The binder covers a patch of helices, neighbouring strands and a short loop on a 23S rRNA (pseudouridine1915-N3)-methyltransferase from Clostridiaceae. This surface mixes lysines and glutamates with hydrophobic side chains. The binder is an antibody Fv, and every structure and binding effect described here comes from computation, not experiment.

Target: MNQNFEVRIIAVGKLKESYLREAEDKLSTLLRKKVKLTLWEVPDEKTKEGASEKEIEKVKTLEGKKMLKHFLPSGKIVAMDLRGKKLKSGEFKRMIKKFSEEETAVQFVIGGSLGLSEEILSMAHQKISFGEMTYPHQLFRIMLLEELVKIEDRV

Starting Fv: VH: QVQLQQSGAELMNPGASVKISCKSTGYTTNKGWLEWVKQRPGHGLEWMGEIFLKNGLINHNEKFKGKAIFTADASSNTAYMELSSLTSEDSAVYYCARDWDPAILAADYWGQGTLVTVSA VL: DVLMTQTPLSLPVSLGDQASISCRSSQTLDEEEASTLLEWYLQKPGQSPKLLIYKVSYRYSGVPDRVSGSGSGTDFTLKISRVEAEDLGVYYCFQTDDDPYTFGGGTKLEIK

Computed backbone of the complex, before any changes:
């Protein structure tokens, strides 16, 4: 990986806790020493109390429309999805190194509390999961940044 | 080849309602947003609103809320716009347009237009 | 609403001339790279509009190199380096950055 390779992270919602924002800032600073890092935060859509399945799908569609604004014309798209492939850190590192050799960018998409729209998922070249446990969606950004920072950079 | 086929011209009385259609044919799907655009004679283009064909989600230009009603039939890849309480100001060509490639986020396919004429 | 003001309203040219069309927004559009949703369309007489430029400067498939877009903030420009007969018609800028989406008033490119 090098400064000519862009890592783009497009995430729904804000980090509400200060310690999460501090962690994101520190990890982002470390990662920017290795790659061009771009972080996009799109507003989450309000979900009505007792929302139907149809209403939930519409919220995801609107969130997805906002995310699409920030997509690069080219580069790999990796979706963070519970039903995605469960990768170990070594597998993740190999995938990212391969992308950096073949592409100018990789784009990570992280949905809100309701998940990613079907339209966004259909565009993904890879779908990955951080395992079987359900985490708050805000932690996915931090976990992703940590895994990216752990990738060794060779001079 | 992707095409948007609109319904034919309409000659309407004041106060009436008209429903125009926009059918996607070719290699199209029910994905993406469909835009409705108004063009009065001698005027430019005006965005009326959009509908997401898959689930019927609508984003209106507030100027046309109450004038235009958007619906869609995903199974036939057809969108509809109904104009109510017609006046001479509704006399225009109405276009449908689609954002076929979501990576572009622009209307890359346009229907041929539907002329609506409201008699004085 | 974002007002999109195009100048000139009419641009008479000879074939082979350069042409430059300005589009100014009443408020700053999203200035973040690759995020400004500003488009250019050409409507030839008796035809539907056709997409030329999206996201300020990206040429749509099949659009010739002589057509280019640029700009940021409130000021956007479409340029045609050597006008050909197929370039004649009415040009519209269009923003989808803020609701409601709004077109410019149009610029007619025509022969002197």
């Amino acid at each position: 990986m090098n400064q000519n390779f862009e890592v783009r992270i497009i995430a729904v919602g804000k980090l509400k806790e200060s310690y999460l924002r501090e962690a994101e800032d520190k990890l982002s600073t470390l990662l920017r020493k290795k790659v061009k890092l771009t972080l996009w935060e799109v507003p989450d859509e309000k979900t009505k109390e007792g929302a139907s399945e149809k209403e939930i799908e519409k919220v995801k569609t609107l969130e997805g429309k906002k995310m699409l604004k920030h997509f690069l014309p080219s580069g790999k798209i990796v979706a963070m999805d519970l039903r995605g492939k469960k990768l170990k850190s070594g597998e993740f590192k190999r995938m990212i190194k391969k992308f950096s050799e073949e592409e100018t960018a990789v784009q990570f998409v992280i949905g809100g509390s309701l998940g990613l729209s079907e339209e966004i998922l259909s565009m993904a070249h890879q779908k990955i999961s951080f395992g079987e446990m359900t985490y708050p969606h805000q932690l996915f950004r931090i976990m992703l940044l940590e895994e990216l920072v752990k990738i060794e950079d060779r001079v | 080849q992707v095409q948007l086929q609109q319904s034919g011209a309409e000659l309407m009385n004041p106060g009436a309602s008209v429903k125009i259609s926009c059918k996607s044919t070719g290699y199209t799907t029910n994905k993406g947003w469909l835009e409705w655009v108004k063009q009065r004679p001698g005027h430019g283009l005006e965005w009326m609103g959009e509908i997401f064909l898959k689930n019927g989600l609508i984003n209106h230009n507030e100027k046309f809320k109450g004038k235009a009603i958007f619906t869609a039939d995903a199974s036939s890849n057809t969108a509809y716009m109904e104009l109510s309480s017609l006046t001479s100001e509704d006399s225009a060509v109405y276009y449908c347009a689609r954002d076929w490639d979501p990576a572009i986020l622009a209307a890359d396919y346009w229907g041929q237009g539907t002329l609506v004429t409201v008699s004085a | 609403d974002v007002l999109m003001t195009q100048t000139p309203l009419s641009l008479p040219v000879s074939l082979g001339d350069q042409a430059s069309i300005s589009c100014r927004s009443s408020q700053t559009l999203d200035e973040e790279e690759a995020s400004t949703l500003l488009e250019w369309y050409l409507q030839k007489p008796g035809q539907s509009p056709k997409l030329l430029i999206y996201k300020v400067s990206y040429r749509y498939s099949g659009v010739p190199d002589r057509v280019s877009g640029s700009g940021s903030g409130t000021d956007f420009t479409l340029k045609i380096s050597r006008v050909e007969a197929e370039d004649l018609g009415v040009y519209y800028c269009f923003q989808t950055d803020d609701d409601p989406y709004t077109f410019g008033g149009g610029t007619k490119l025509e022969i002197k």

H: and L: mark the binder's heavy and light chains, each numbered sequentially, and residues without a prefix belong to the target. Each design is made from, and compared with, the parent sequence, meaning the best one so far.

In CDR-H2, H:N55 hydrogen-bonds to T61, and H:L57 rests on the helix residues K58, T61 and L62. Are H:N55F and H:L57N worth making together?

Result: Probably not; binding is predicted to fall steeply, and the design has no reliable pose. Losing a hydrogen bond and making a hydrophobic contact polar could each be responsible.

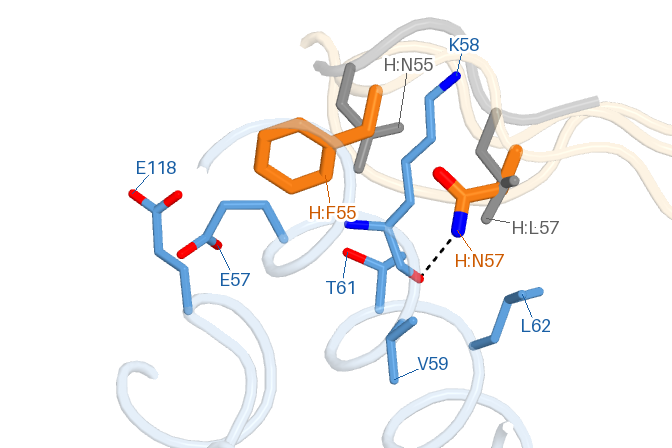
H:L57N and H:N55F beside E57, K58, V59, T61, L62 and E118, with old side chains gray, new ones orange and target residues blue. Only one of the repeated predictions is pictured each time, with dashes for its possible hydrogen bonds; the text goes by what most predictions agree on, which may be fewer bonds.

H:L57 lies against the helix, L:Y101 hydrogen-bonds to K65, and L:E33 has no lasting contact. How does a design with H:L57M, L:E33D and L:Y101T stack up against the parent sequence?

Result: Far behind it in predicted binding, with its placement uncertain. Threonine is probably too short to reach K65, and flexible methionine may fit the helix less well.

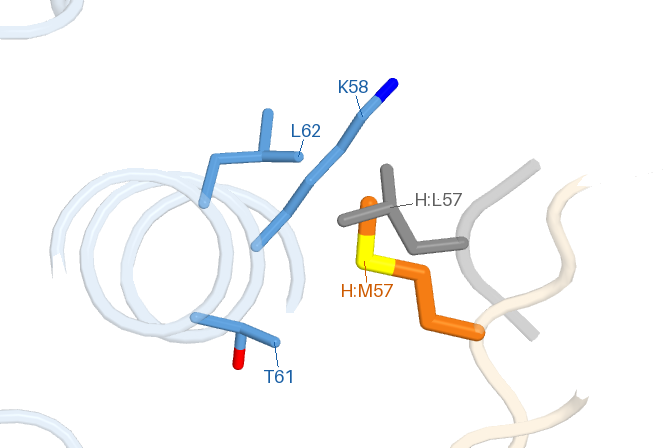
H:L57M with K58, T61 and L62.

H:F52 packs against T61 and E119, while L:Y101 holds K65. What is the call on H:F52R with L:Y101N: keep, cut or indifferent?

Result: Cut; modelled binding worsens greatly, and no dependable pose emerges. Arginine might pair with E119, but two aromatic rings are lost at once. Both replacements of L:Y101 accompany large losses, hinting that its reach matters.

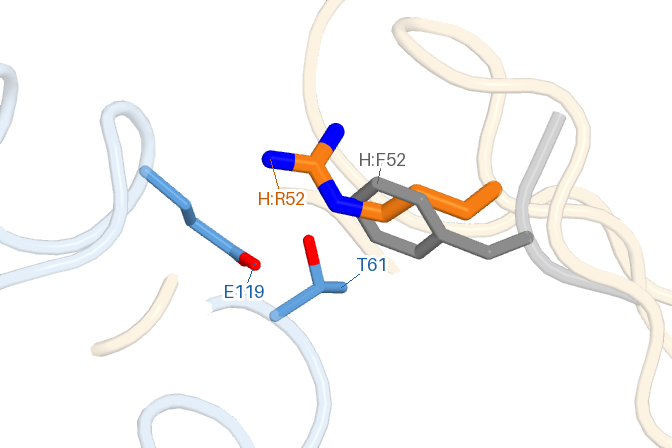
H:F52R with T61 and E119.

H:F52 and H:L57 both touch T61. After H:F52Y and H:L57I, does the binder hold the target more or less avidly?

Result: More avidly, by prediction, and this becomes the parent sequence. H:Y52 retains the packing on T61 and E119, while H:I57 trades L62 for E57. H:N55 gains a hydrogen bond to E57, though L:Y58 leaves P73. Keeping a ring and a branched hydrophobe probably preserves the fit while allowing small adjustments.

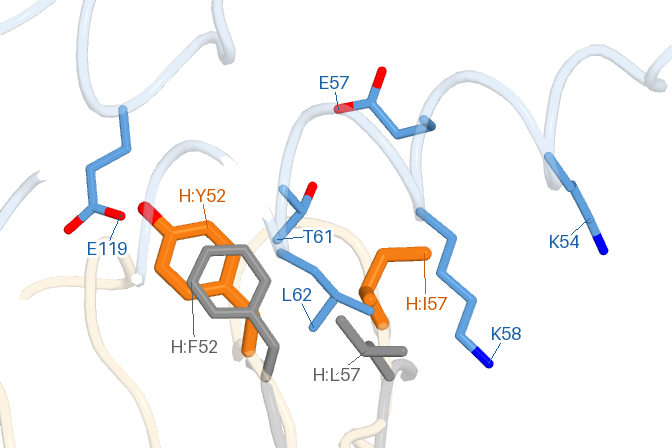
H:L57I and H:F52Y with K54, E57, K58, T61, L62 and E119.

H:E50 forms a salt bridge with K65, H:L105 packs on L68 and K69, and L:S35 hydrogen-bonds to H70. Is the combination of H:E50L, H:L105K and L:S35K neutral for binding?

Result: No, it is predicted to be detrimental, and the pose is uncertain. Removing an acid and adding two lysines plausibly suits this lysine-rich helix poorly.

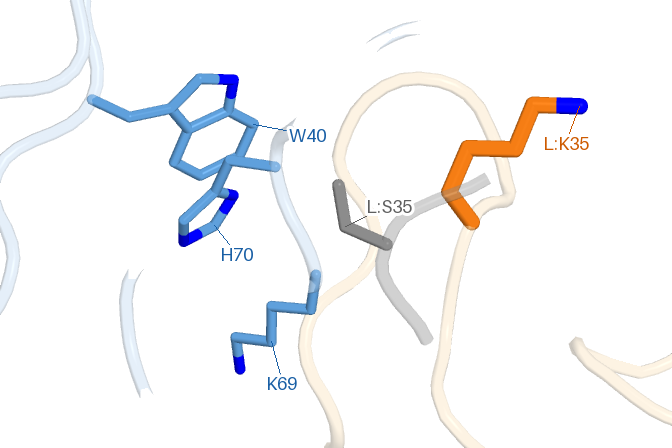
L:S35K, laid onto the parent sequence's pose, with W40, K69 and H70.

H:N55 now hydrogen-bonds to E57 and T61, and L:S35 to H70. Is it worth making H:N55Y and L:S35T?

Result: Probably, yes. A gain in binding is predicted, and both are carried forward. H:Y55 lies against K54, E57 and K58, and L:T35 packs on H70. The pose shifts: H:K54 pairs with E118 and H:I57 moves from E57 to L62, while H:L105 loses K69 and L:E32 nears the like-charged E6. Broader packing may outweigh the lost hydrogen bonds. If a ring helps at H:55, the earlier loss with phenylalanine may reflect its missing hydroxyl or the accompanying H:L57N.

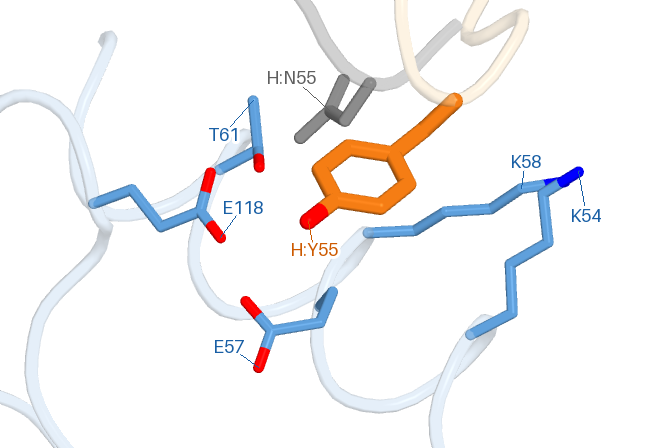
H:N55Y with K54, E57, K58, T61 and E118.

H:Y55 covers K54, E57 and K58, and L:L37 leans on K69. How does the design with H:Y55T and L:L37K compare with the parent sequence?

Result: Its predicted binding is far behind, and it cannot be placed with confidence. Threonine offers less surface than the ring, and the new lysine may repel K69.

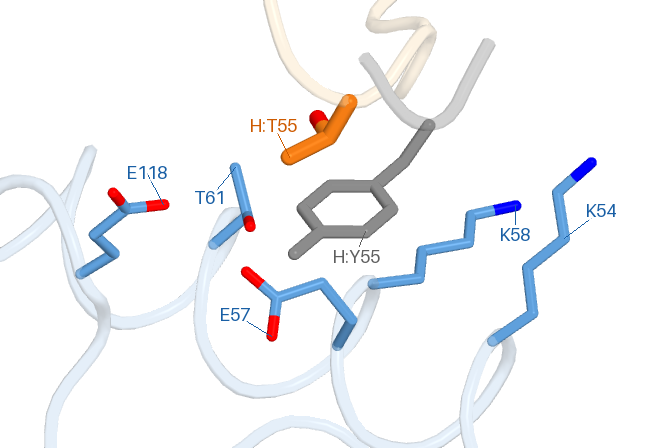
H:Y55T with K54, E57, K58, T61 and E118.

H:Y52 sits on T61 and E119, H:Y55 lies along the helix, and L:D97 has a backbone-mediated hydrogen bond with K69. Keep, cut or indifferent on H:Y52H, H:Y55G and L:D97N?

Result: Cut; computed binding worsens. H:H52 keeps its packing, and both it and the H:G32 backbone hydrogen-bond to E119. However, H:G55 makes no stable contact and L:N97 only grazes K69. The new bonds apparently cannot offset those losses.

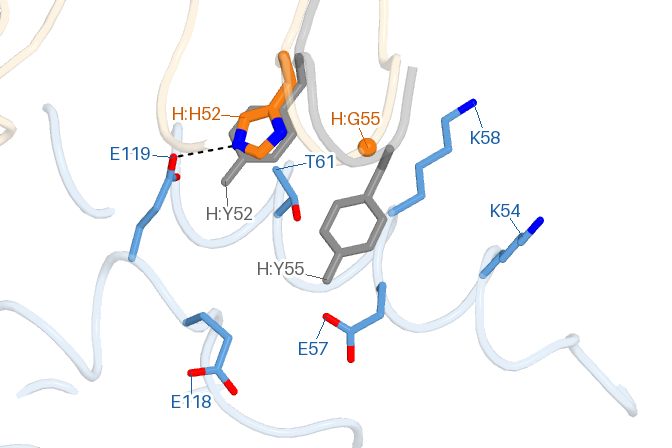
H:Y52H and H:Y55G with K54, E57, K58, T61, E118 and E119.

H:T29 has no persistent contact, L:A34 brushes L72 and P73, and L:L37 packs on K69. Is binding more or less avid after H:T29S, L:A34R and L:L37Q?

Result: More avid, according to the prediction, so all three join the parent sequence. L:R34 forms a salt bridge with E6 and packs on L72, despite lying near the positive R8 and K36. L:Q37 keeps the K69 contact without adding charge, and H:S29 stays uninvolved. H:L105 regains K69, whose backbone-mediated bond passes from L:D97 to L:T96. The arginine's reach is a plausible, though unisolated, source of the gain.

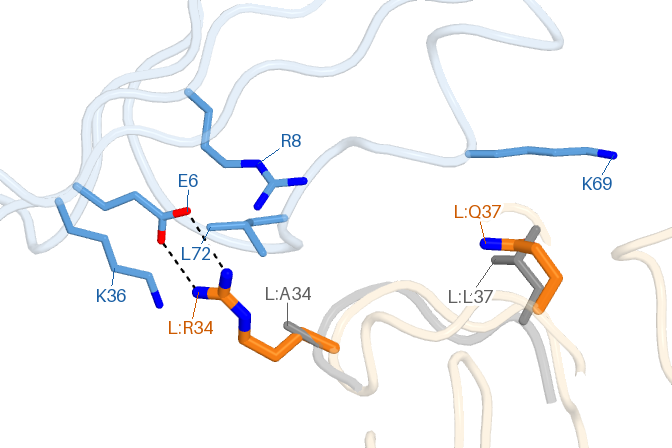
L:A34R and L:L37Q with E6, R8, K36, K69 and L72.

H:K31 rests on E118, while H:A103 only just reaches M123 and L:D97 skims K69. Are H:K31L, H:A103L and L:D97E neutral as a set?

Result: No, they are predicted to be beneficial, and all are retained. H:L103 in CDR-H3 packs against F71, P73, I77 and M123. H:L31 still touches E118, and L:E97 restores a backbone-mediated bond with K69. Covering a hydrophobic patch that alanine hardly reaches is the likeliest explanation, although the other mutations may contribute.

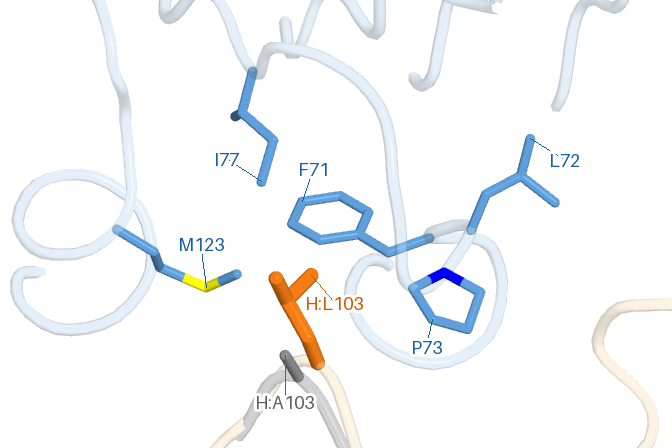
H:A103L with F71, L72, P73, I77 and M123.

H:L105 packs on L68 and K69, L:E33 has no regular partner, and L:T96 grazes K69. Are H:L105Q, L:E33P and L:T96N worthwhile?

Result: Not for binding; little change is expected, so the parent sequence stays. H:Q105 keeps L68 and hydrogen-bonds to the K69 backbone, perhaps compensating for lost packing. L:P33 and L:N96 remain peripheral, and H:Y52 loses a hydrogen bond it has acquired with E119.

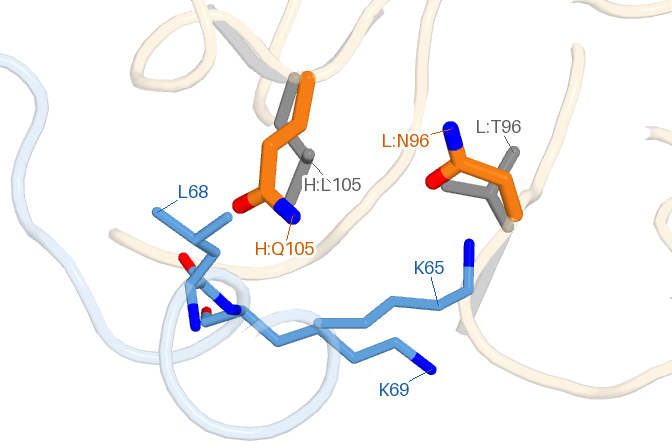
H:L105Q and L:T96N with K65, L68 and K69.

L:E32, though close to E6, forms a salt bridge with R8 and both packs on and hydrogen-bonds to W40. Where does L:E32D stand when combined with H:L105Q, at the L68 and K69 contact, and the outlying L:E33P?

Result: Behind the parent sequence in modelled binding. L:D32 keeps R8 but loses W40, while H:Q105 packs on L68 and bonds to the L68 and K69 backbones. Since the other two mutations also appear in the previous, level design, the shorter acid is the main suspect.

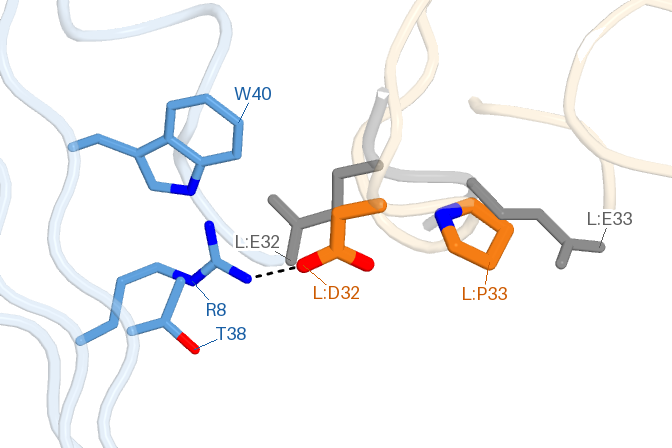
L:E32D and L:E33P with R8, T38 and W40.

H:G32 makes only glancing contact with E119, as L:T96 does with K69. Should H:G32L with L:T96I be kept, cut or treated as indifferent?

Result: Cut; binding is predicted to worsen. H:L32 finds no stable partner and L:I96 still only brushes K69. The bond from H:Y52 to E119 disappears, but it also does in the level design, so the contacts leave this loss unexplained.

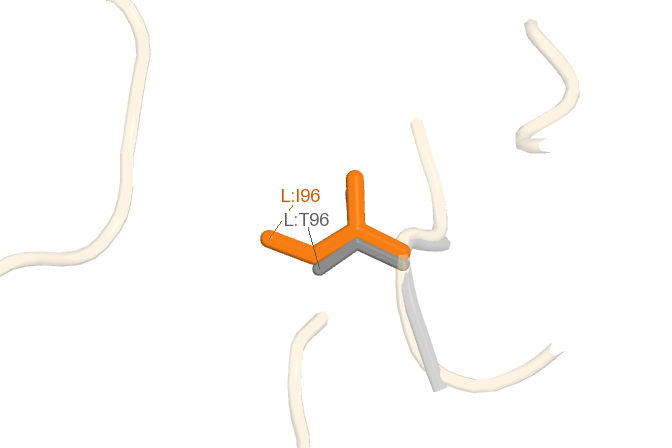
L:T96I, with no target residue close enough to be drawn.

H:N59 scarcely reaches K65, while L:E32 engages R8 and W40. With H:N59Y and L:E32Y, is the target bound more or less avidly?

Result: Much less avidly, the prediction suggests. H:Y59 packs on L62 and K65, L:Y32 on W40 and H70, and L:T35 gains L72. However, the R8 salt bridge and W40 hydrogen bond are gone. The added packing probably cannot replace them, though H:N59Y may carry its own cost.

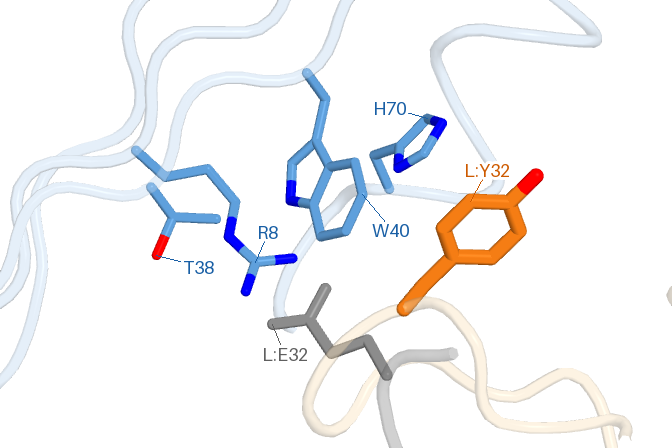
L:E32Y with R8, T38, W40 and H70.

The best design overall is the one completed by H:K31L, H:A103L and L:D97E. It also carries H:T29S, H:F52Y, H:N55Y, H:L57I, L:A34R, L:S35T and L:L37Q. Its interface is modelled confidently, and its predicted binding is far better than that of the starting Fv.

Final Fv: VH: QVQLQQSGAELMNPGASVKISCKSTGYTSNLGWLEWVKQRPGHGLEWMGEIYLKYGIINHNEKFKGKAIFTADASSNTAYMELSSLTSEDSAVYYCARDWDPLILAADYWGQGTLVTVSA VL: DVLMTQTPLSLPVSLGDQASISCRSSQTLDEEERTTQLEWYLQKPGQSPKLLIYKVSYRYSGVPDRVSGSGSGTDFTLKISRVEAEDLGVYYCFQTEDDPYTFGGGTKLEIK

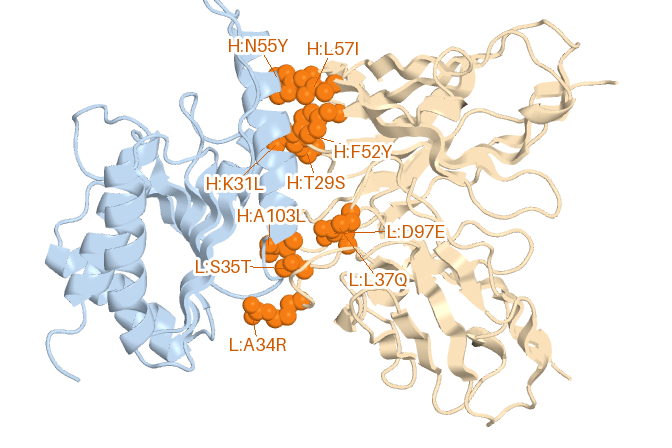
The whole final complex, with the target pale blue, the binder pale orange and side chains that differ from the start as orange spheres.

Because mutations come in groups, the preferences at single positions are inferences. Along the helix from E57 to K65 and the neighbouring E118 and E119, the predictions favor tyrosines at H:52 and H:55 and a branched hydrophobe at H:57, alongside the untested H:W33 and H:K54. They favor leucine at H:103 to cover F71, P73, I77 and M123, while H:105 appears to accept leucine or glutamine.

Among the polar contacts, they favor H:E50 and L:Y101 around K65, arginine at L:34 for E6, and a full-length glutamate at L:32 for R8 and W40. Small L:T35 suits H70, and uncharged L:Q37 suits K69. They disfavor new lysines near K69 and H70, small side chains in place of H:Y55 or L:Y101, and trading the salt bridges to K65 or R8 for bulk.